# Nanobody mutations against a DUF5591 protein

The target is a DUF5591 domain-containing protein from Bacillales.

Target sequence: MSATYPNFPEYKLKNVYKGETTFKRGATRDHIFHEEFEEWQRFFCSGEYAPPAGKDIALFHVCTWAKPYDFSYIGKKIRQVTNQYERIHPIILSNAGVIPYEYQMNPTFCAYDWIQMGDLSKEEHLRLKKLYQHSLSNRIKNYLTSKQKDYKAVIHYCMPIRDSIVSDIHHFCAEIGVPYFHTPEVETFRNSKDVLAKLKDFGEFYILDPVLKDLENTLKKVSSID

Starting nanobody, numbered sequentially along the chain: QVQLVETGGGLVQPGGSLRLSCTASGFTFNNDPMYWVRQAPGKGLEWLSGIDPRYDYTSYARSVKGRFTISRDNAKNTLYLQMNSLQPDDTAVYFCVKVTEGGGYYSGRRYWGQGTQVTVSS

Structure prediction before any mutation:
Amino acid sequence: MSATYPNFPEYKLKNVYKGETTFKRGATRDHIFHEEFEEWQRFFCSGEYAPPAGKDIALFHVCTWAKPYDFSYIGKKIRQVTNQYERIHPIILSNAGVIPYEYQMNPTFCAYDWIQMGDLSKEEHLRLKKLYQHSLSNRIKNYLTSKQKDYKAVIHYCMPIRDSIVSDIHHFCAEIGVPYFHTPEVETFRNSKDVLAKLKDFGEFYILDPVLKDLENTLKKVSSID
Amino acid sequence: QVQLVETGGGLVQPGGSLRLSCTASGFTFNNDPMYWVRQAPGKGLEWLSGIDPRYDYTSYARSVKGRFTISRDNAKNTLYLQMNSLQPDDTAVYFCVKVTEGGGYYSGRRYWGQGTQVTVSS
């Protein structure tokens, strides 16, 4: 696969390339709001960034697999479905922020830590997880505030879990007048719970046949919107 | 603590072959994905190949598919990139990259080596 990704020499990732990747362990506030992540979030929300031409349907999906996504099994399986729909702009939701898919090869977005569960109590872990969810919700809202005129619709590909940011983002899209579609269906998620409990990687949920079918059905429906 | 050291770079003539090695220390090879990445002079990063042992999955960029082969030796904690039919356009610094994927508890931690220079020239 030839890379068709932006050249990143201006973003100077030299420290990453020299084996000086000093990513702090854990998911504290300092890890979530690392300045490199904040700089990129400001860029994506600025007038200097625009979604690729012709990609006017935002597809937000969670980062639950190895990176870079095009080189991961789970990522490849999802892209085999989404690549059939030319209007789809995949946008990765990660600890590093809201990441348009064409930037996935940037080592900043491939070289970060996730939530540490080692010595943390369940209460501390829950608190940090809520901080992440809150920051992610704000980052999505900031992105959409900046890019709402670029998108005709938003698709949110995530598990319909009660503690998720789904309701928050749904309400926000309604406030700014951008149609919002969630997939997979709640019924599909319920019917997948036994399989989900046996998965070695929760990210495998997103490539279960019925879950991918729901994604494809939603992609077809939303891609017909003028 | 975690270190990746690339070796095997050097000067080679067009059409030649090299085998790059990436030896890991500070962790035991396991089900973590690993990748090869290169950066040519004045160009951005190019992700070349990945191996994900959890799914017995390897992947290649179109520019190297059929010429490069990624493999691992868990006993030696070493990742390999066999590079055949090298051309001047393959001249770059080559890095290995490891992802620590902690089953939902850790994801996305990346470790990069210092790189090894490959020069393909007459």

Every structure and binding effect here is a computational prediction, with no experimental measurement behind it.

## 1. Y57Q and G104F

The starting nanobody is the first working design. Its Y57, in CDR2, rests against target S72, Y73 and K76, while G104 in CDR3 has no steady partner.

The mutant is predicted to bind far worse and is dropped. It has no reliable pose, so its new contacts are unknown. Glutamine may cover that patch less well than an aromatic ring, or phenylalanine may disturb CDR3.

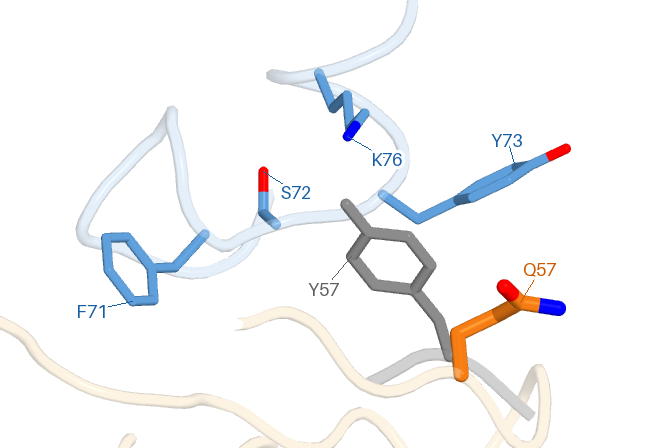
Y57Q overlaid on the working design's pose, with the old side chain gray, the new one orange and target F71, S72, Y73 and K76 blue. These views use one predicted model apiece and draw its polar contacts as dashes; only those that persist from model to model count as bonds in the text.

## 2. R54Y and R110Y

In CDR2, R54 forms a salt bridge with target D201. In CDR3, R110 hydrogen-bonds to the backbone of target C110 and lies against target K67 despite their like charges.

Predicted binding is far worse, with no dependable pose, so both arginines stay. Losing their polar contacts may outweigh any relief from charge repulsion.

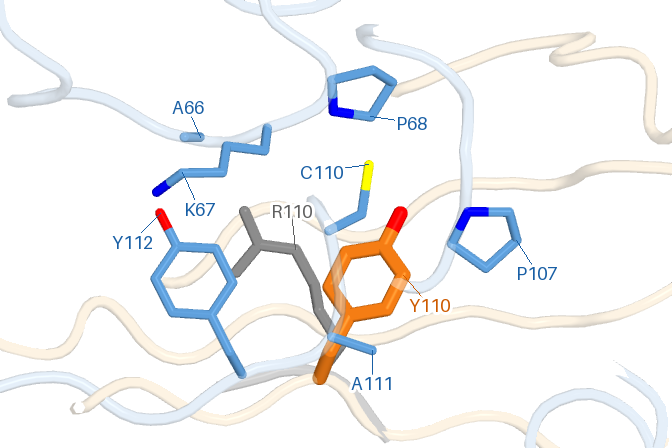
R110Y placed on the working design's pose, near target K67, C110 and Y112.

## 3. P33L, Y57M and R110F

P33 in CDR1 touches target A66. The nanobody's Y57 covers target S72, Y73 and K76, and its R110 meets target K67 and C110.

This combination is predicted to bind far worse and is discarded. Its placement is uncertain, but none of the new side chains can donate a hydrogen bond, and added hydrophobicity may be a poor exchange.

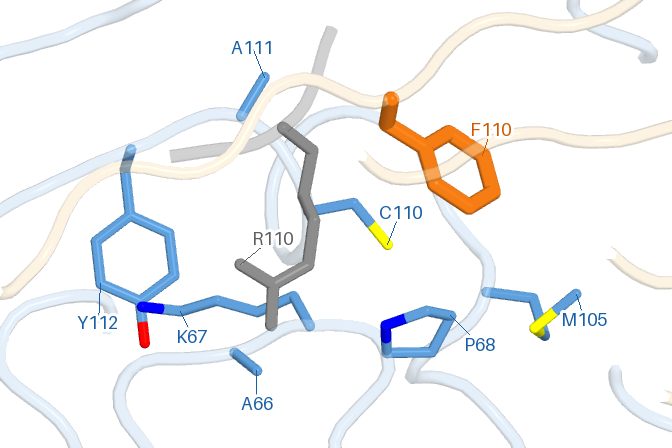
R110F beside target K67, P68, C110 and A111.

## 4. Y35Q, G50M and D52L

Y35 in CDR1 leans on target F71. In CDR2, G50 only grazes that residue, and D52 brushes target Y73.

Predicted binding is about the same, and the working design is unchanged. The mutant adopts a different pose, in which Q35 hydrogen-bonds to the backbone of target C110. Its M50 contacts target P68 and C110, and its L52 contacts target P68, F71 and M105. This new hydrophobic packing may offset the missing tyrosine ring.

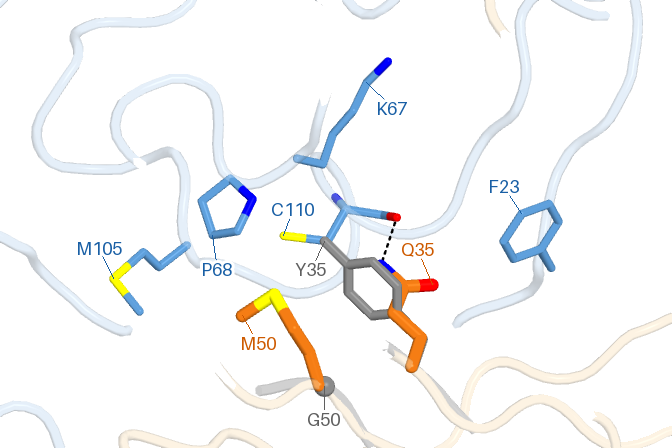
Y35Q and G50M near target P68, M105 and C110, with the old nanobody overlaid on the new pose.

## 5. D52L and R109H

The nanobody's D52 makes only glancing contact with target Y73. R109 in CDR3 forms a salt bridge with target D113, close to the target's positive R25.

The pair is predicted to bind far worse, lacks a trustworthy pose and is left behind. Histidine, shorter and mostly neutral, probably cannot keep the salt bridge. D52L may also contribute, since mutant 4 accommodates it with other mutations and in another pose.

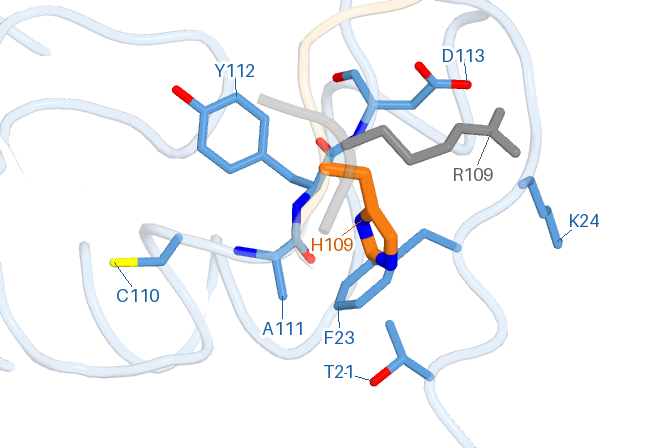
R109H superimposed on the working design's pose, near target F23, Y112 and D113.

## 6. Y35W, Y57E and R110M

On the nanobody, Y35 contacts target F71, Y57 covers target S72, Y73 and K76, and R110 meets target K67 and C110.

The prediction is for far worse binding, so none is kept. No clear pose emerges to distinguish crowding by tryptophan from loss of the Y57 ring or the R110 hydrogen bond.

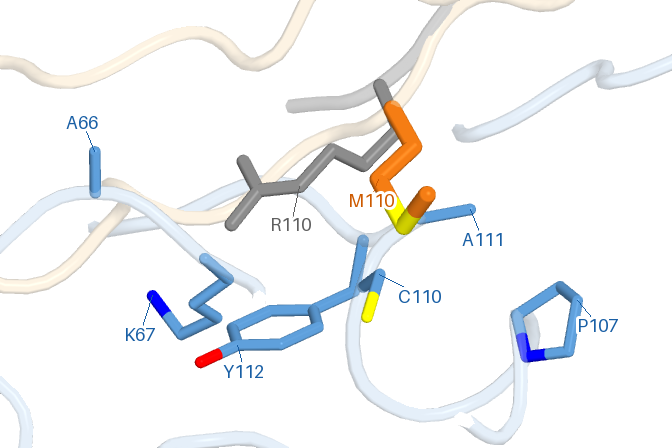
R110M mapped onto the working design's pose, near target K67, C110 and A111.

## 7. Y35H and Y106R

The nanobody's Y35 sits against target F71, while Y106 in CDR3 skims target W114, I115 and Q116.

With these mutations the nanobody is predicted to bind far worse, and both tyrosines remain. The pose is unresolved. Histidine's smaller ring could reduce packing, or another positive charge could be unwelcome in CDR3.

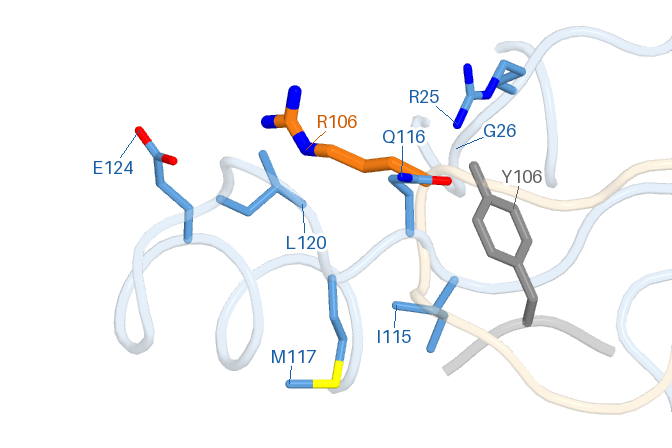
Y106R overlaid on the working design's pose, near target R25, I115 and Q116.

## 8. R54S, Y55R and S107K

The nanobody's R54 pairs with target D201. Its neighbour Y55 nestles against target Y73, I74 and E204, hydrogen-bonding to the last. S107 in CDR3 touches target W114.

The mutant is predicted to bind worse and is set aside. Moving the arginine one position along may fail to replace the original salt bridge and aromatic packing, though there is no reliable pose to check this or the lysine's role.

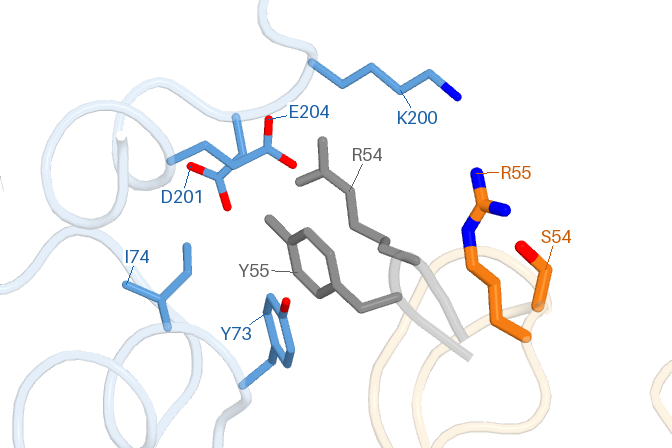
Y55R and R54S placed on the working design's pose, near target Y73, D201 and E204.

## 9. R54Y and R110I

The nanobody's R54 makes the salt bridge to target D201, and its R110 contacts target K67 and the C110 backbone.

Far worse binding is predicted, without a settled pose, and the working design stands. Isoleucine's side chain cannot replace the hydrogen bond. However, mutant 2 also carries R54Y, so neither isolates the cost at position 110.

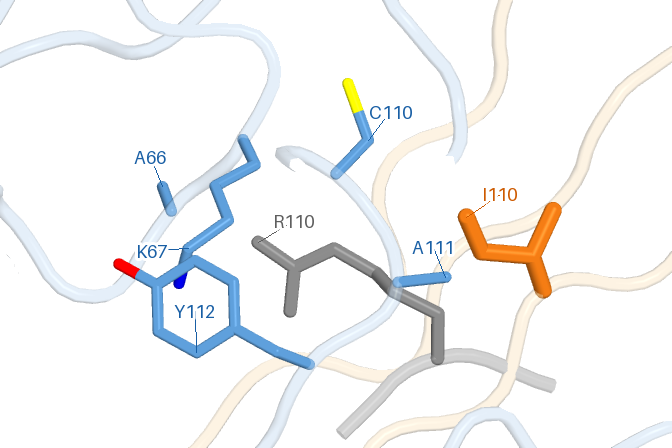
R110I beside target A66, K67, C110 and Y112.

## 10. E101P and S107T

Both positions lie in CDR3. E101 just reaches target D201, and S107 rests on target W114.

This mutant is predicted to bind far better and becomes the working design. Its P101 lies against target W65, while T107 contacts target Y112 and hydrogen-bonds to the target's W114 backbone. Framework W47 gains contact with target P107 and A111, and the nanobody's R110 backbone bonds to target R25, although R109 loses its packing against target D113.

Proline removes a negative charge near an acidic residue, and both it and the branched threonine may steady the loop. Their separate contributions are unknown.

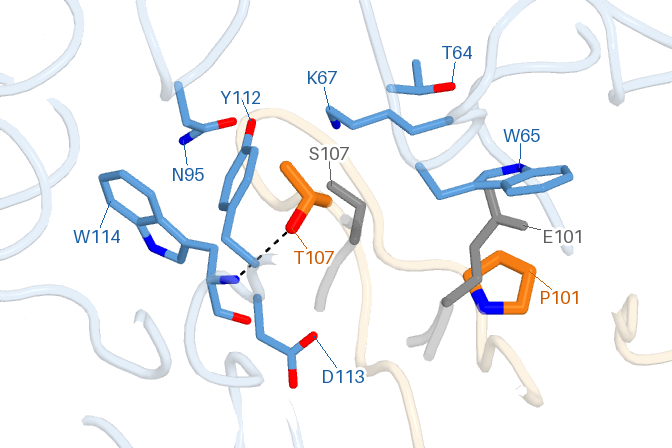
S107T and E101P among target W65, Y112 and W114.

## 11. Y35R, Y106H and R110K

In the working design, Y35 contacts target F71, and Y106 now rests on target W114. R110, close to target K67, hydrogen-bonds to the backbones of target W65 and C110, and through its own backbone to target R25 and D113.

Predicted binding is better, and all three mutations carry forward. In a shifted pose, R35 lies along target P68 and F71 and hydrogen-bonds to the target's K67 backbone. H106 has no steady contact. K110 touches target K67, C110 and A111, bonds to the target's Y112 backbone and keeps the backbone bond to target D113.

The nanobody's W47 trades some packing for a bond to the backbone of target M105, and its D52 gains one to that of target Y73. The benefit may come from this wider rearrangement.

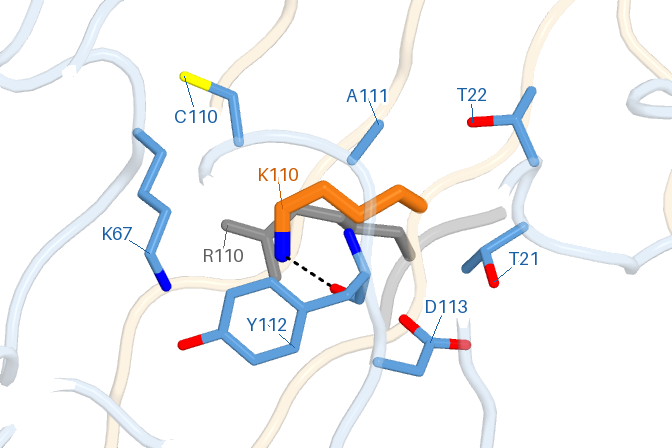
R110K among target K67, C110, A111, Y112 and D113.

## 12. G104I, H106F and K110R

In CDR3, G104 grazes target C63, N95 and W114, and H106 has no steady partner. K110 touches target K67, C110 and A111 and hydrogen-bonds with target Y112 and D113.

The mutant is predicted to bind far worse and is not adopted. The pose shifts, bringing both I104 and F106 against target F202. R110 touches target C110 and A111 but lacks the lysine's hydrogen bonds, and framework Q39 loses its bond to the backbone of target Y11. The new hydrophobic contacts may come at the expense of these polar anchors.

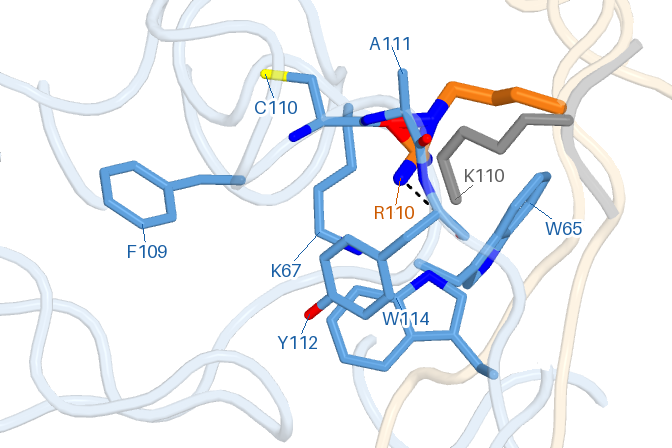
K110R beside target W65, K67, C110 and A111.

## 13. Y55N, P101D and Y105I

The nanobody's Y55 contacts target Y73, I74 and E204, while P101 now only brushes target A66 and D201. Y105 in CDR3 lies against target W114, H125 and K129, hydrogen-bonding to the backbone of the last.

Binding is predicted to be far worse, and the working design is retained. The pose is uncertain, but removing the aromatic rings and returning an acid near target D201 are both plausible costs.

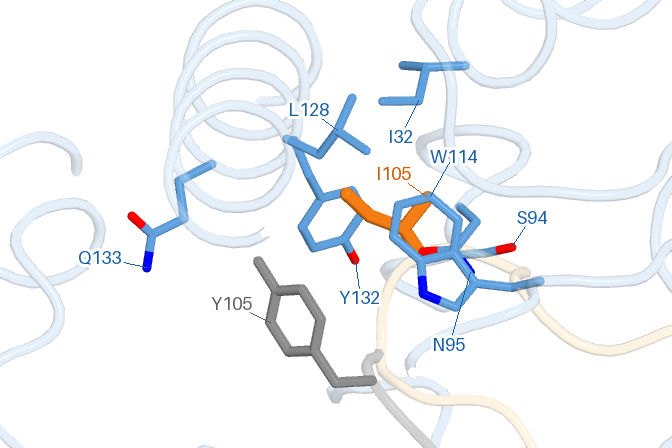
Y105I overlaid on the working design's pose, near target N95, W114, L128 and Y132.

## 14. R54Y, Y55G and R109K

The nanobody's R54 now forms a salt bridge with target E204. Its Y55 bonds to the same glutamate and touches target Y73 and I74, while R109 lies against target R25 and D113.

These mutations give far worse predicted binding and are dropped. No dependable pose is available. Lysine preserves the charge at 109, so the lost CDR2 contacts seem the likelier cause.

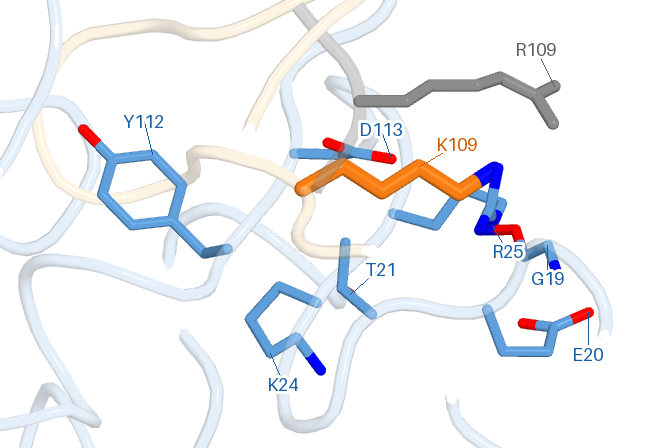
R109K placed on the working design's pose, near target T21, R25 and D113.

## 15. R54L, Y55D and G104D

The nanobody's R54 and Y55 both engage target E204, with Y55 also touching target Y73 and I74. Its G104 skims target C63, N95 and W114.

The mutant is predicted to bind far worse, cannot be placed reliably and is discarded. Removing a positive charge and adding a negative one may turn attraction to the target's acidic patch into repulsion.

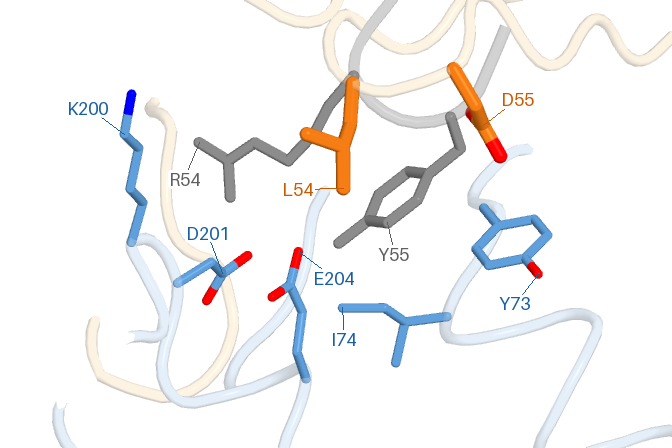
Y55D and R54L superimposed on the working design's pose, near target Y73, D201 and E204.

## 16. R35Y, G104I and K110R

The nanobody's R35 contacts target P68, F71 and the K67 backbone, while G104 grazes target C63, N95 and W114. Its K110 touches target K67, C110 and A111 and bonds with target Y112 and D113.

Better binding is predicted, making this the working design. The pose shifts, with Y35 against target F71 and I104 against target F202. R110 forms a salt bridge with target D113 and hydrogen-bonds to the backbones of target W65, K67 and C110, while its own backbone bonds to target R25 and D113.

Mutant 12 shares G104I and K110R but has R35 and F106 in place of Y35 and H106. The residues at those positions may decide whether R110 can settle into its polar network.

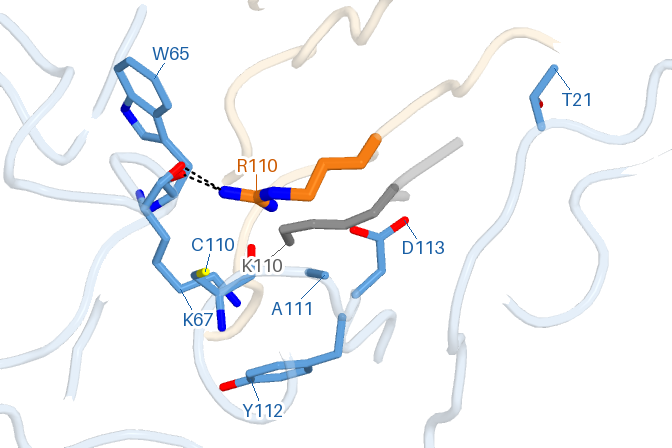
K110R among target W65, K67, C110 and D113.

## The final design

Mutant 16 is the best design overall and is predicted to bind far better than the start, with a confidently modelled interface. Its net mutations, all in CDR3, are E101P, G104I, Y106H and S107T.

Final sequence: QVQLVETGGGLVQPGGSLRLSCTASGFTFNNDPMYWVRQAPGKGLEWLSGIDPRYDYTSYARSVKGRFTISRDNAKNTLYLQMNSLQPDDTAVYFCVKVTPGGIYHTGRRYWGQGTQVTVSS

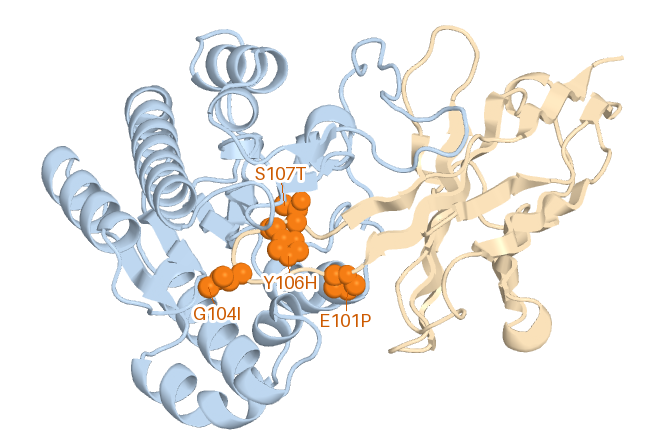
The final complex, with the target pale blue, the nanobody pale orange and the side chains that differ from the start as orange spheres.

## What this target wants from a binder

The predictions favor a CDR3 that combines hydrophobic packing with backbone hydrogen bonds: proline at 101 against target W65, isoleucine at 104 against target F202, tyrosine at 105 against target Q116 and K129, and threonine at 107 beside target Y112 and W114. Position 110 suits a long, positive hydrogen-bond donor, arginine or lysine depending on the rest of the design.

In CDR2, they favor a positive R54 facing target D201 and E204, with aromatic Y55 and Y57 around target Y73. Nanobody position 35 can cover target F71 with tyrosine or arginine. Framework L45 and W47, never mutated here, add hydrophobic contact around target P107.

The predictions argue against combinations that strip the CDR2 tyrosines, put acids near target D201 and E204, or place an uncharged side chain at nanobody position 110. Because every mutant changes several residues, these preferences are inferences, and each is best judged alongside the mutations that accompany it.